# Mutating an antibody Fv against histidine phosphotransferase

Target, histidine phosphotransferase: MGILEQLERDYELEEIERFLYFFRSLCDILEPLIVKLSSNSEKYKEALRDLEQNIHNVVWAAKRLNLEELVNFGTFCEEITKQALKFEGPASEEFTDWMLLISDQFEKYCCSYENDDTVLAIFNPLIANVPDKISQ

Starting antibody, heavy (H:) and light (L:) chains, each numbered sequentially: VH: QVQLQESGPGLVEPSGTLSLTCAVSGGSVTSFYLWTWVRQTPGTGLEWIGEIVNGESTLYNPSLKSRVTISVDKSKNQFSLKLSSVIAADTAAYYCARFSPLPSEGTYWGQGTLVTVSS VL: DIQMTQSPSSLSASVGDRVSITCRASQNVGNEVNWYQQKPGKAPKLLINADNTLQSGVPSRVSGSGSGTDFTLTISSLQSEDFATYYCQQLLRSPYTFGQGTKVEIK

The predicted pose of the binder on its target:
């Protein structure tokens, strides 16, 4: 039984659609925001605030569906976003590359739900190597 | 800051349709916030009616779902409530509000408008 | 639906008193509880957001605590502007239900 099919047994369709809507919206903006992170200091802060809001929307909706693995990943990303806001930017190359891994992971998770896969996509272990240098 | 203001008829006949509009200023109704209707009576207290995000994603209180529609007018920067087949128990103060999934964003409420269903 | 039950439904207190209002959820709601103050003729005002976060502009004498099913709003030294009705609301599970309210009156 796929993950989406199991959610449909336990939750209202509209709540599931809300979650998928937030998640696809996040995935669509991630790479444009990563470009902003590496541009200049003003765009860096702007992009991090947009990231914080959009990641939190997904975490918020995922909590309502008891999606613990996604909640844990999203919360981890939120914490990194909060720490990155302490810097003036623009993002270092190391942080930018790491954020691209994050973007790919969110996309793979989102597709796991959209395609009604039986399990979430495999977590990329390179994500655990949080960069030491955030800002240039 | 975001400001919200309800408008609409204060009196509705039984079996009619309650129709309210919330004007949004200082922000955009297409932002990814939870554009919400809540009502209040002395007997039932505060009751969440439903919400809409970006004019596309809705959630409704199951007790009202068969009679309620929340929608967005992007050109006027407004969102609205329609409640059909009203009865006396629908007499309440109606509030529009903007909720946010992000706790630091807070909430914003309109002043409320009383709607009376009178036979 | 998750029921939110407040205690007490009303209380009388004097300026300077410490007051506590409790809210019990019928199911675990994690930290997803808001607290509101409402004065007659006005919309509710958010005091405490989810995760017991104090809203900007709310005096530090107001605090929230608890998680899971049991939540408490505390006013450590009651002031004249604190006489109002207080509500909790859970925001984990639709419909996002409110408590029935607690009226805090001047003794």
């Amino acid at each position: 039984m796929g993950i989406l099919e199991q959610l449909e047994r336990d939750y209202e369709l509209e709540e599931i659609e809300r979650f998928l809507y937030f998640f696809r919206s996040l995935c669509d903006i991630l790479e444009p925001l990563i470009v902003k992170l590496s541009s200049n200091s003003e765009k860096y802060k702007e992009a991090l605030r947009d990231l914080e809001q959009n990641i939190h929307n997904v975490v918020w909706a995922a909590k309502r569906l008891n999606l613990e693995e996604l909640v844990n990943f999203g919360t981890f990303c939120e914490e990194i976003t909060k720490q990155a806001l302490k810097f003036e930017g623009p993002a270092s190359e190391e942080f930018t590359d790491w954020m691209l891994l994050i973007s790919d992971q969110f996309e793979k998770y989102c597709c796991s739900y959209e395609n009604d896969d039986t399990v979430l996509a495999i977590f990329n272990p390179l994500i655990a190597n949080v960069p030491d240098k955030i800002s240039q | 800051q975001v400001q919200l203001q309800e408008s609409g008829p204060g009196l509705v006949e039984p079996s009619g349709t309650l129709s309210l509009t919330c004007a949004v200023s200082g922000g955009s109704v297409t932002s990814f916030y939870l554009w919400t209707w809540v009502r209040q009576t002395p007997g039932t207290g505060l009751e969440w009616i439903g919400e809409i995000v970006n004019g596309e994603s809705t959630l409704y209180n199951p007790s009202l779902k068969s009679r309620v529609t929340i929608s967005v007018d992007k050109s006027k920067n407004q969102f609205s409530l329609k409640l059909s087949s009203v009865i006396a128990a629908d007499t309440a103060a109606y509030y529009c509000a903007r909720f946010s999934p992000l706790p630091s964003e807070g909430t914003y409420w309109g002043q409320g408008t009383l709607v009376t269903v009178s036979s | 639906d998750i029921q939110m039950t407040q205690s007490p439904s009303s209380l009388s207190a004097s300026v300077g008193d410490r007051v506590s209002i409790t809210c019990r959820a019928s199911q675990n709601v994690g930290n997803e509880v808001n607290w509101y103050q409402q004065k007659p003729g006005k919309a509710p005002k958010l005091l405490i957001n989810a995760d017991n976060t104090l809203q900007s502009g709310v005096p530090s004498r107001v605090s929230g605590s608890g998680s899971g099913t049991d939540f408490t709003l505390t006013i450590s030294s009651l002031q004249s502007e604190d006489f109002a009705t207080y509500y909790c609301q859970q925001l984990l599970r639709s419909p996002y239900t409110f408590g029935q309210g607690t009226k805090v009156e001047i003794k």

All structures and binding effects described here were computed, and confirming them would take experiments.

## Trial 1: L:N31D

The mutation L:N31D, in CDR-L1, left predicted affinity essentially unchanged. Neither asparagine nor aspartate kept a steady contact with the target, so the new charge probably had little to act on. The starting antibody remained the working design.

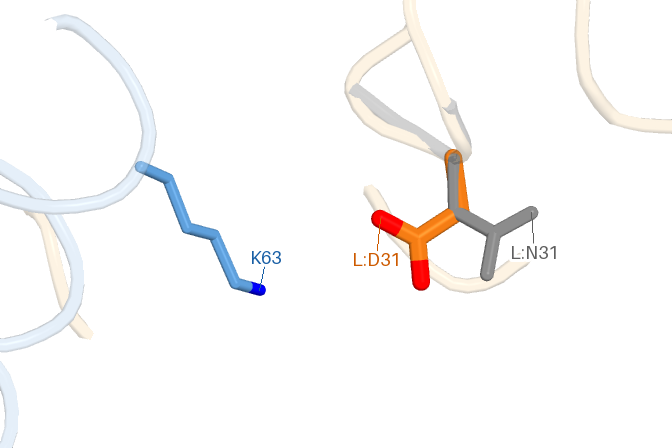
L:N31D is shown with target Lys63, with the old side chain in gray, the new one in orange and the target in blue. Dashes in these pictures mark polar contacts in a single prediction; the text goes by what most predictions agree on, which may be fewer bonds.

## Trial 2: H:T58I and H:P101M

Together, H:T58I and H:P101M were predicted to stabilize the complex. In CDR-H3, H:Pro101 had rested against target Asn57 and Trp60 and made a backbone hydrogen bond to His56. The longer, flexible methionine kept all of this and also reached target Phe22, a suitable partner for a nonpolar side chain.

In CDR-H2, position 58 only grazed target Glu14 and Arg18, before and after. Elsewhere, H:Phe32 lost its packing against target Ser25, as did H:Asn54 against target Tyr21. The contacts pointed to methionine, but this trial alone could not assign credit. Both mutations entered the working design.

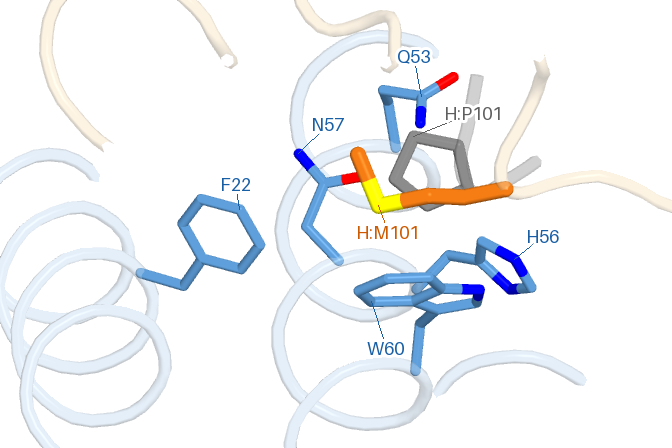
H:P101M is shown with target Phe22, Gln53, His56, Asn57 and Trp60.

## Trial 3: H:N54Y and L:R93M

With H:N54Y and L:R93M, predicted affinity fell sharply. H:Asn54, in CDR-H2, had hydrogen-bonded to target Tyr21, whereas the bulkier tyrosine found no lasting partner. L:Arg93, in CDR-L3, had hydrogen-bonded to the target backbone at Lys63 and Arg64. Methionine, whose side chain cannot donate such bonds, merely brushed target Tyr11. Either loss could have contributed, and the pair was discarded.

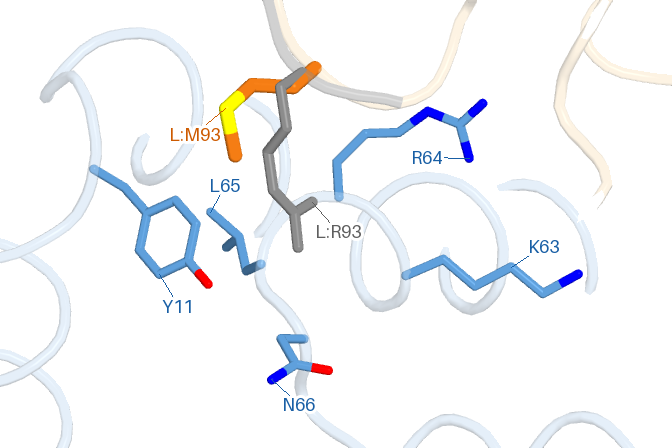
L:R93M is shown with target Tyr11, Lys63, Arg64, Leu65 and Asn66.

## Trial 4: H:S57E and H:L102G

The calculation strongly disfavored H:S57E combined with H:L102G. In CDR-H2, H:Ser57 had hydrogen-bonded to target Arg18 through both backbone and side chain. Glutamate might seem a natural partner for arginine, yet it lay against target Arg18 and Tyr21 without those bonds or a salt bridge. In CDR-H3, glycine gave up most of the contact between H:Leu102 and target His56.

H:Glu51 also lost its packing against target Arg18. New hydrogen bonds, from L:Tyr96 to target Arg18 and from the H:Met101 backbone to target Trp60, apparently did not compensate. Neither mutation was kept.

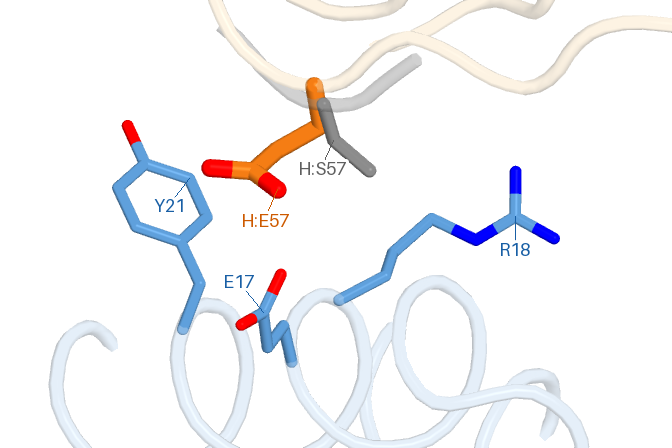
H:S57E is shown with target Glu17, Arg18 and Tyr21.

## Trial 5: H:M101P

Predicted affinity decreased when H:M101P restored the original proline. The backbone bond to target His56 and the contact with Trp60 survived, but this position no longer engaged target Phe22 or Asn57, although H:Phe32 regained target Ser25. Because H:Ile58 stayed in place, this trial isolated a benefit from methionine, which remained in the working design.

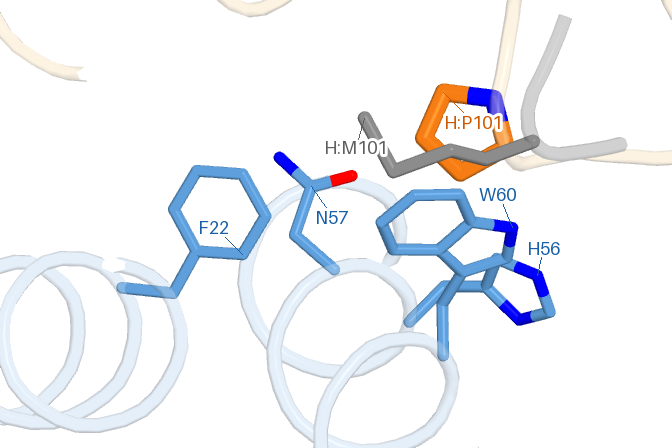
H:M101P is shown with target Phe22, His56, Asn57 and Trp60.

## Trial 6: H:L59W

H:L59W, in CDR-H2, was predicted to destabilize the complex severely. Leucine had nestled against target Glu14, Glu15 and Arg18. Tryptophan kept those glutamates and added target Glu12, but lost Arg18. The large, rigid ring probably fitted poorly where leucine could meet the hydrocarbon portions of these charged side chains. Leucine stayed.

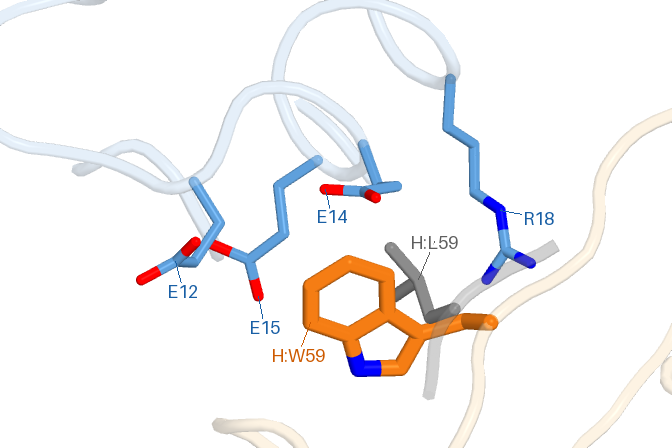
H:L59W is shown with target Glu12, Glu14, Glu15 and Arg18.

## Trial 7: H:V53F

H:V53F, also in CDR-H2, was disfavored by the calculation. Both valine and phenylalanine touched target Phe22, so the difference appeared among the neighbors: H:Phe32 lost target Phe22, and H:Ser57 stopped packing against target Arg18. The extra bulk may have displaced useful contacts, and valine was retained.

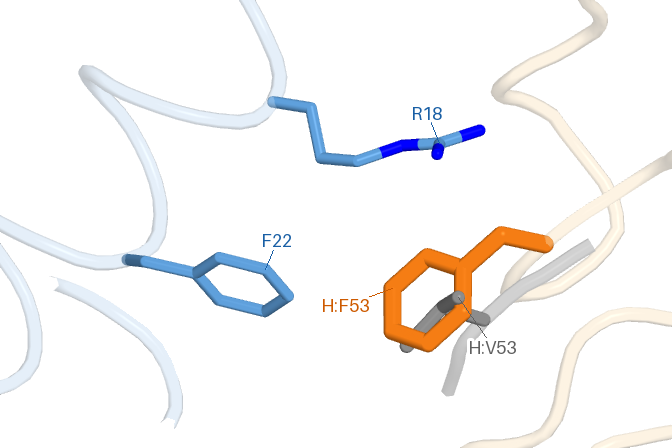
H:V53F is shown with target Arg18 and Phe22.

## Trial 8: H:S57A and L:S94G

Pairing H:S57A with L:S94G made predicted affinity fall. Alanine, lacking serine's hydroxyl, still leaned on target Arg18 but no longer hydrogen-bonded to it. As in trial 4, L:Tyr96 gained a bond to that arginine while H:Glu51 lost packing against it. In CDR-L3, glycine, like serine, only skimmed target Glu15. The lost bonds offered a plausible explanation, though a more flexible light-chain loop could also have mattered. Both mutations were dropped.

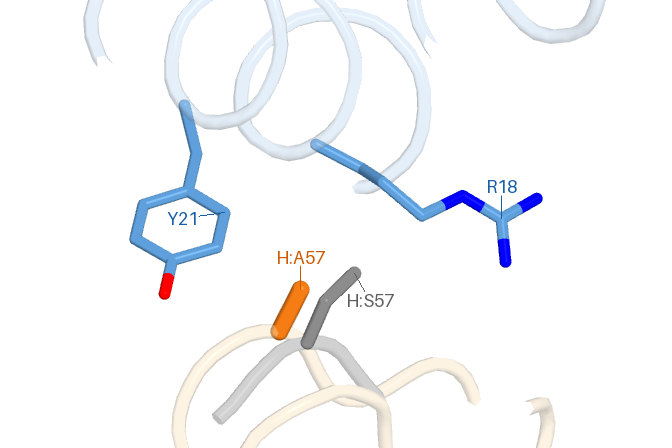
H:S57A is shown with target Arg18 and Tyr21.

## Trial 9: L:S94T

The calculation neither favored nor disfavored L:S94T. Threonine turned serine's marginal contact with target Glu15 into a hydrogen bond. Such a bond may bring little net gain when both partners must give up water to form it. The working design kept serine.

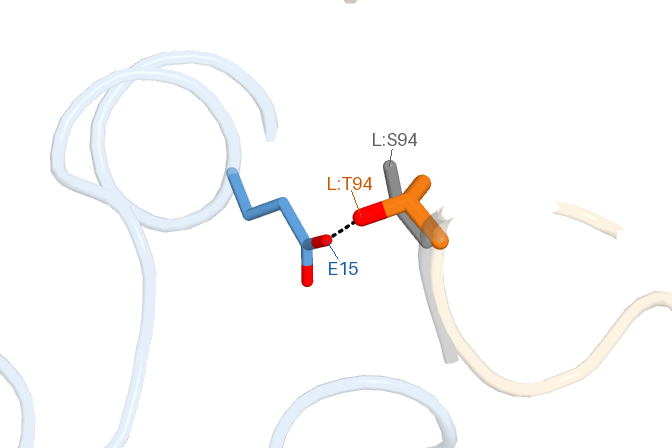
L:S94T is shown with target Glu15.

## Trial 10: H:S57G and L:E32F

H:S57G together with L:E32F was heavily disfavored by the calculation. Beforehand, H:Ser57 had hydrogen-bonded to target Arg18, and L:Glu32, in CDR-L1, had formed a salt bridge with target Arg64. Neither replacement offered the same polar chemistry, but the variant could not be placed reliably on the target, so no new contacts were available to explain the result. It was set aside.

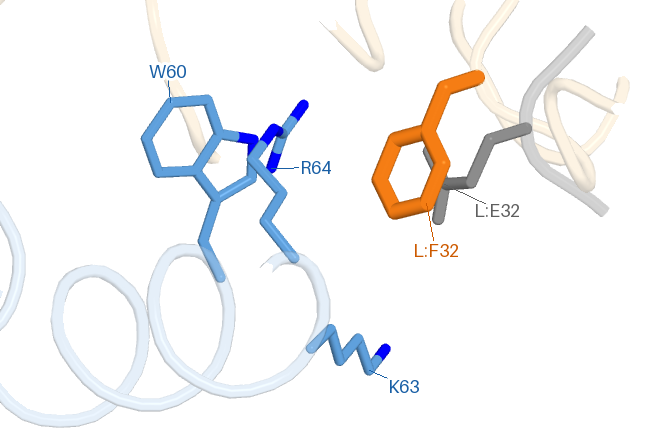
L:E32F is shown with target Trp60, Lys63 and Arg64.

## Trial 11: L:E32N and L:S94P

Predicted affinity held about level with L:E32N and L:S94P. Neutral asparagine lost the salt bridge and scarcely reached target Arg64. Meanwhile, proline settled against target Glu15, and L:Arg93 gained a salt bridge to the same glutamate. Gains may have offset the loss, or the original bridge may have mattered little. Neither mutation was carried forward.

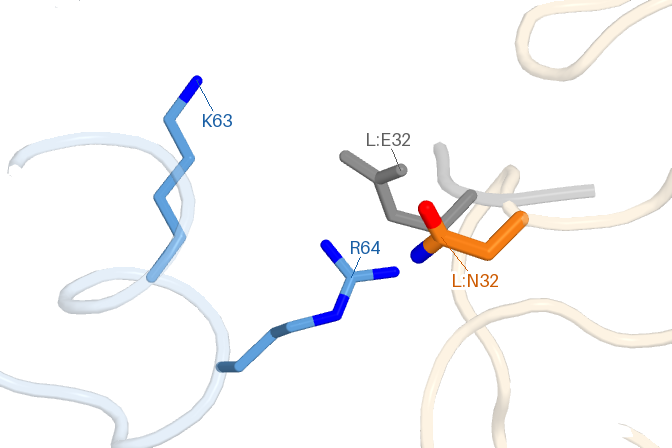
L:E32N is shown with target Lys63 and Arg64.

## Trial 12: L:R93E

The charge reversal L:R93E was predicted to destabilize the complex. A negative charge near target Lys63 and Arg64 might have looked attractive, but arginine had been bonding to their backbone, as well as lying against Arg64. Glutamate could not donate those bonds and held no stable contact, and a new hydrogen bond from L:Ser94 to target Glu15 seemed insufficient to compensate. This single mutation showed the value of L:Arg93, which was kept.

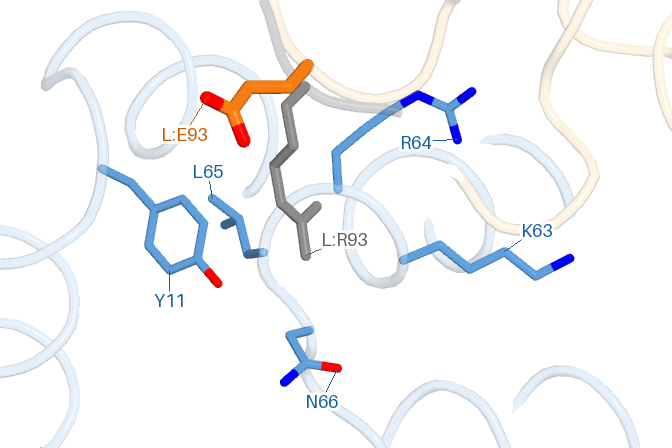
L:R93E is shown with target Tyr11, Lys63, Arg64, Leu65 and Asn66.

## Trial 13: L:S94I

With L:S94I, predicted affinity rose. Where serine had hardly met target Glu15, isoleucine fitted against both Glu12 and Glu15. Glutamate has a hydrocarbon stem beneath its charged tip, and covering that surface may have supplied the gain. Threonine and proline had each engaged Glu15 without extending to Glu12, consistent with a need for greater reach. The mutation joined the working design.

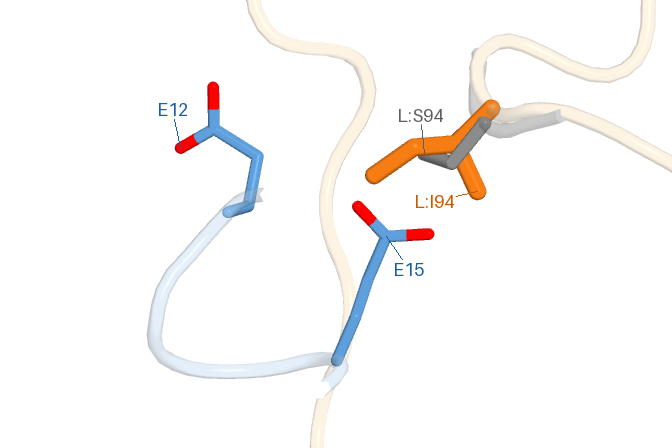
L:S94I is shown with target Glu12 and Glu15.

## Trial 14: H:M101I

H:M101I made no appreciable difference to predicted affinity. Isoleucine preserved the contacts with target Phe22 and Trp60 and the backbone bond to His56, but let go of Asn57. H:Phe32 picked up target Asn57 while losing Tyr21. Unlike proline, both methionine and isoleucine reached target Phe22, suggesting that this contact mattered more than the exact side chain. Methionine was retained.

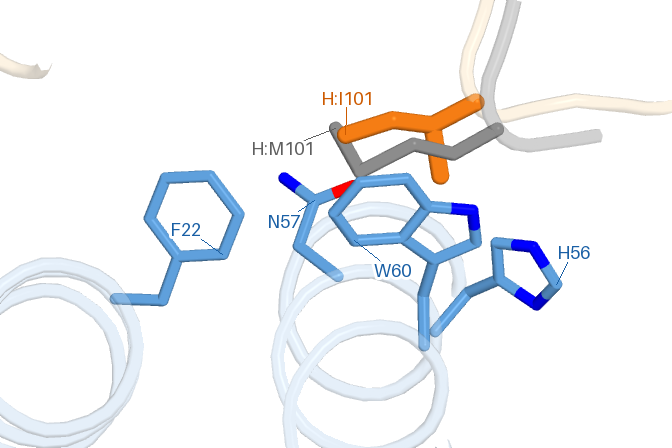
H:M101I is shown with target Phe22, His56, Asn57 and Trp60.

## The final design: H:T58I, H:P101M and L:S94I

The best design overall, strongly favored by the calculation over the starting antibody, was: VH: QVQLQESGPGLVEPSGTLSLTCAVSGGSVTSFYLWTWVRQTPGTGLEWIGEIVNGESILYNPSLKSRVTISVDKSKNQFSLKLSSVIAADTAAYYCARFSMLPSEGTYWGQGTLVTVSS VL: DIQMTQSPSSLSASVGDRVSITCRASQNVGNEVNWYQQKPGKAPKLLINADNTLQSGVPSRVSGSGSGTDFTLTISSLQSEDFATYYCQQLLRIPYTFGQGTKVEIK

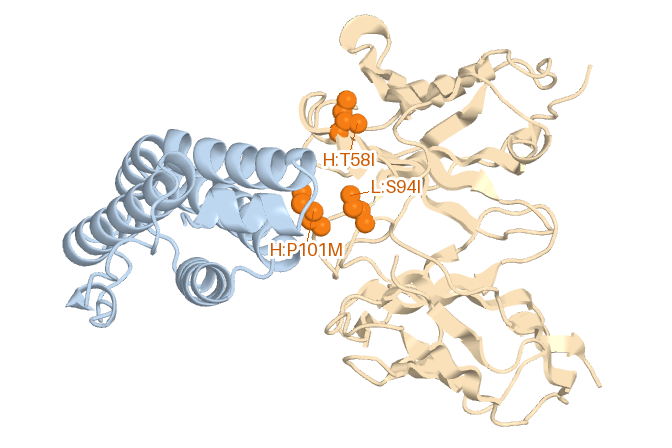
The whole final complex is shown with the target in pale blue, the antibody in pale orange and the side chains changed by H:T58I, H:P101M and L:S94I as orange spheres.

Against this target, the predictions favored nonpolar side chains with enough reach: methionine or isoleucine at H:101 to meet target Phe22 and Trp60, and isoleucine at L:94 to meet target Glu12 and Glu15. H:Ile58 was never tested alone.

They also favored preserving the surroundings of target Arg18, where H:Glu51 supplied a salt bridge, H:Ser57 a small hydrogen-bonding side chain and H:Leu59 an aliphatic surface, although H:Glu51 was never varied and H:Ser57 changed only in pairs. Around target Lys63 and Arg64, they favored arginine at L:93 to bond with the backbone, while the need for the L:Glu32 salt bridge was less certain.

The predictions argued against large aromatic rings at H:53 and H:59, and against trading established hydrogen bonds for a glutamate merely because a positive target residue lay nearby.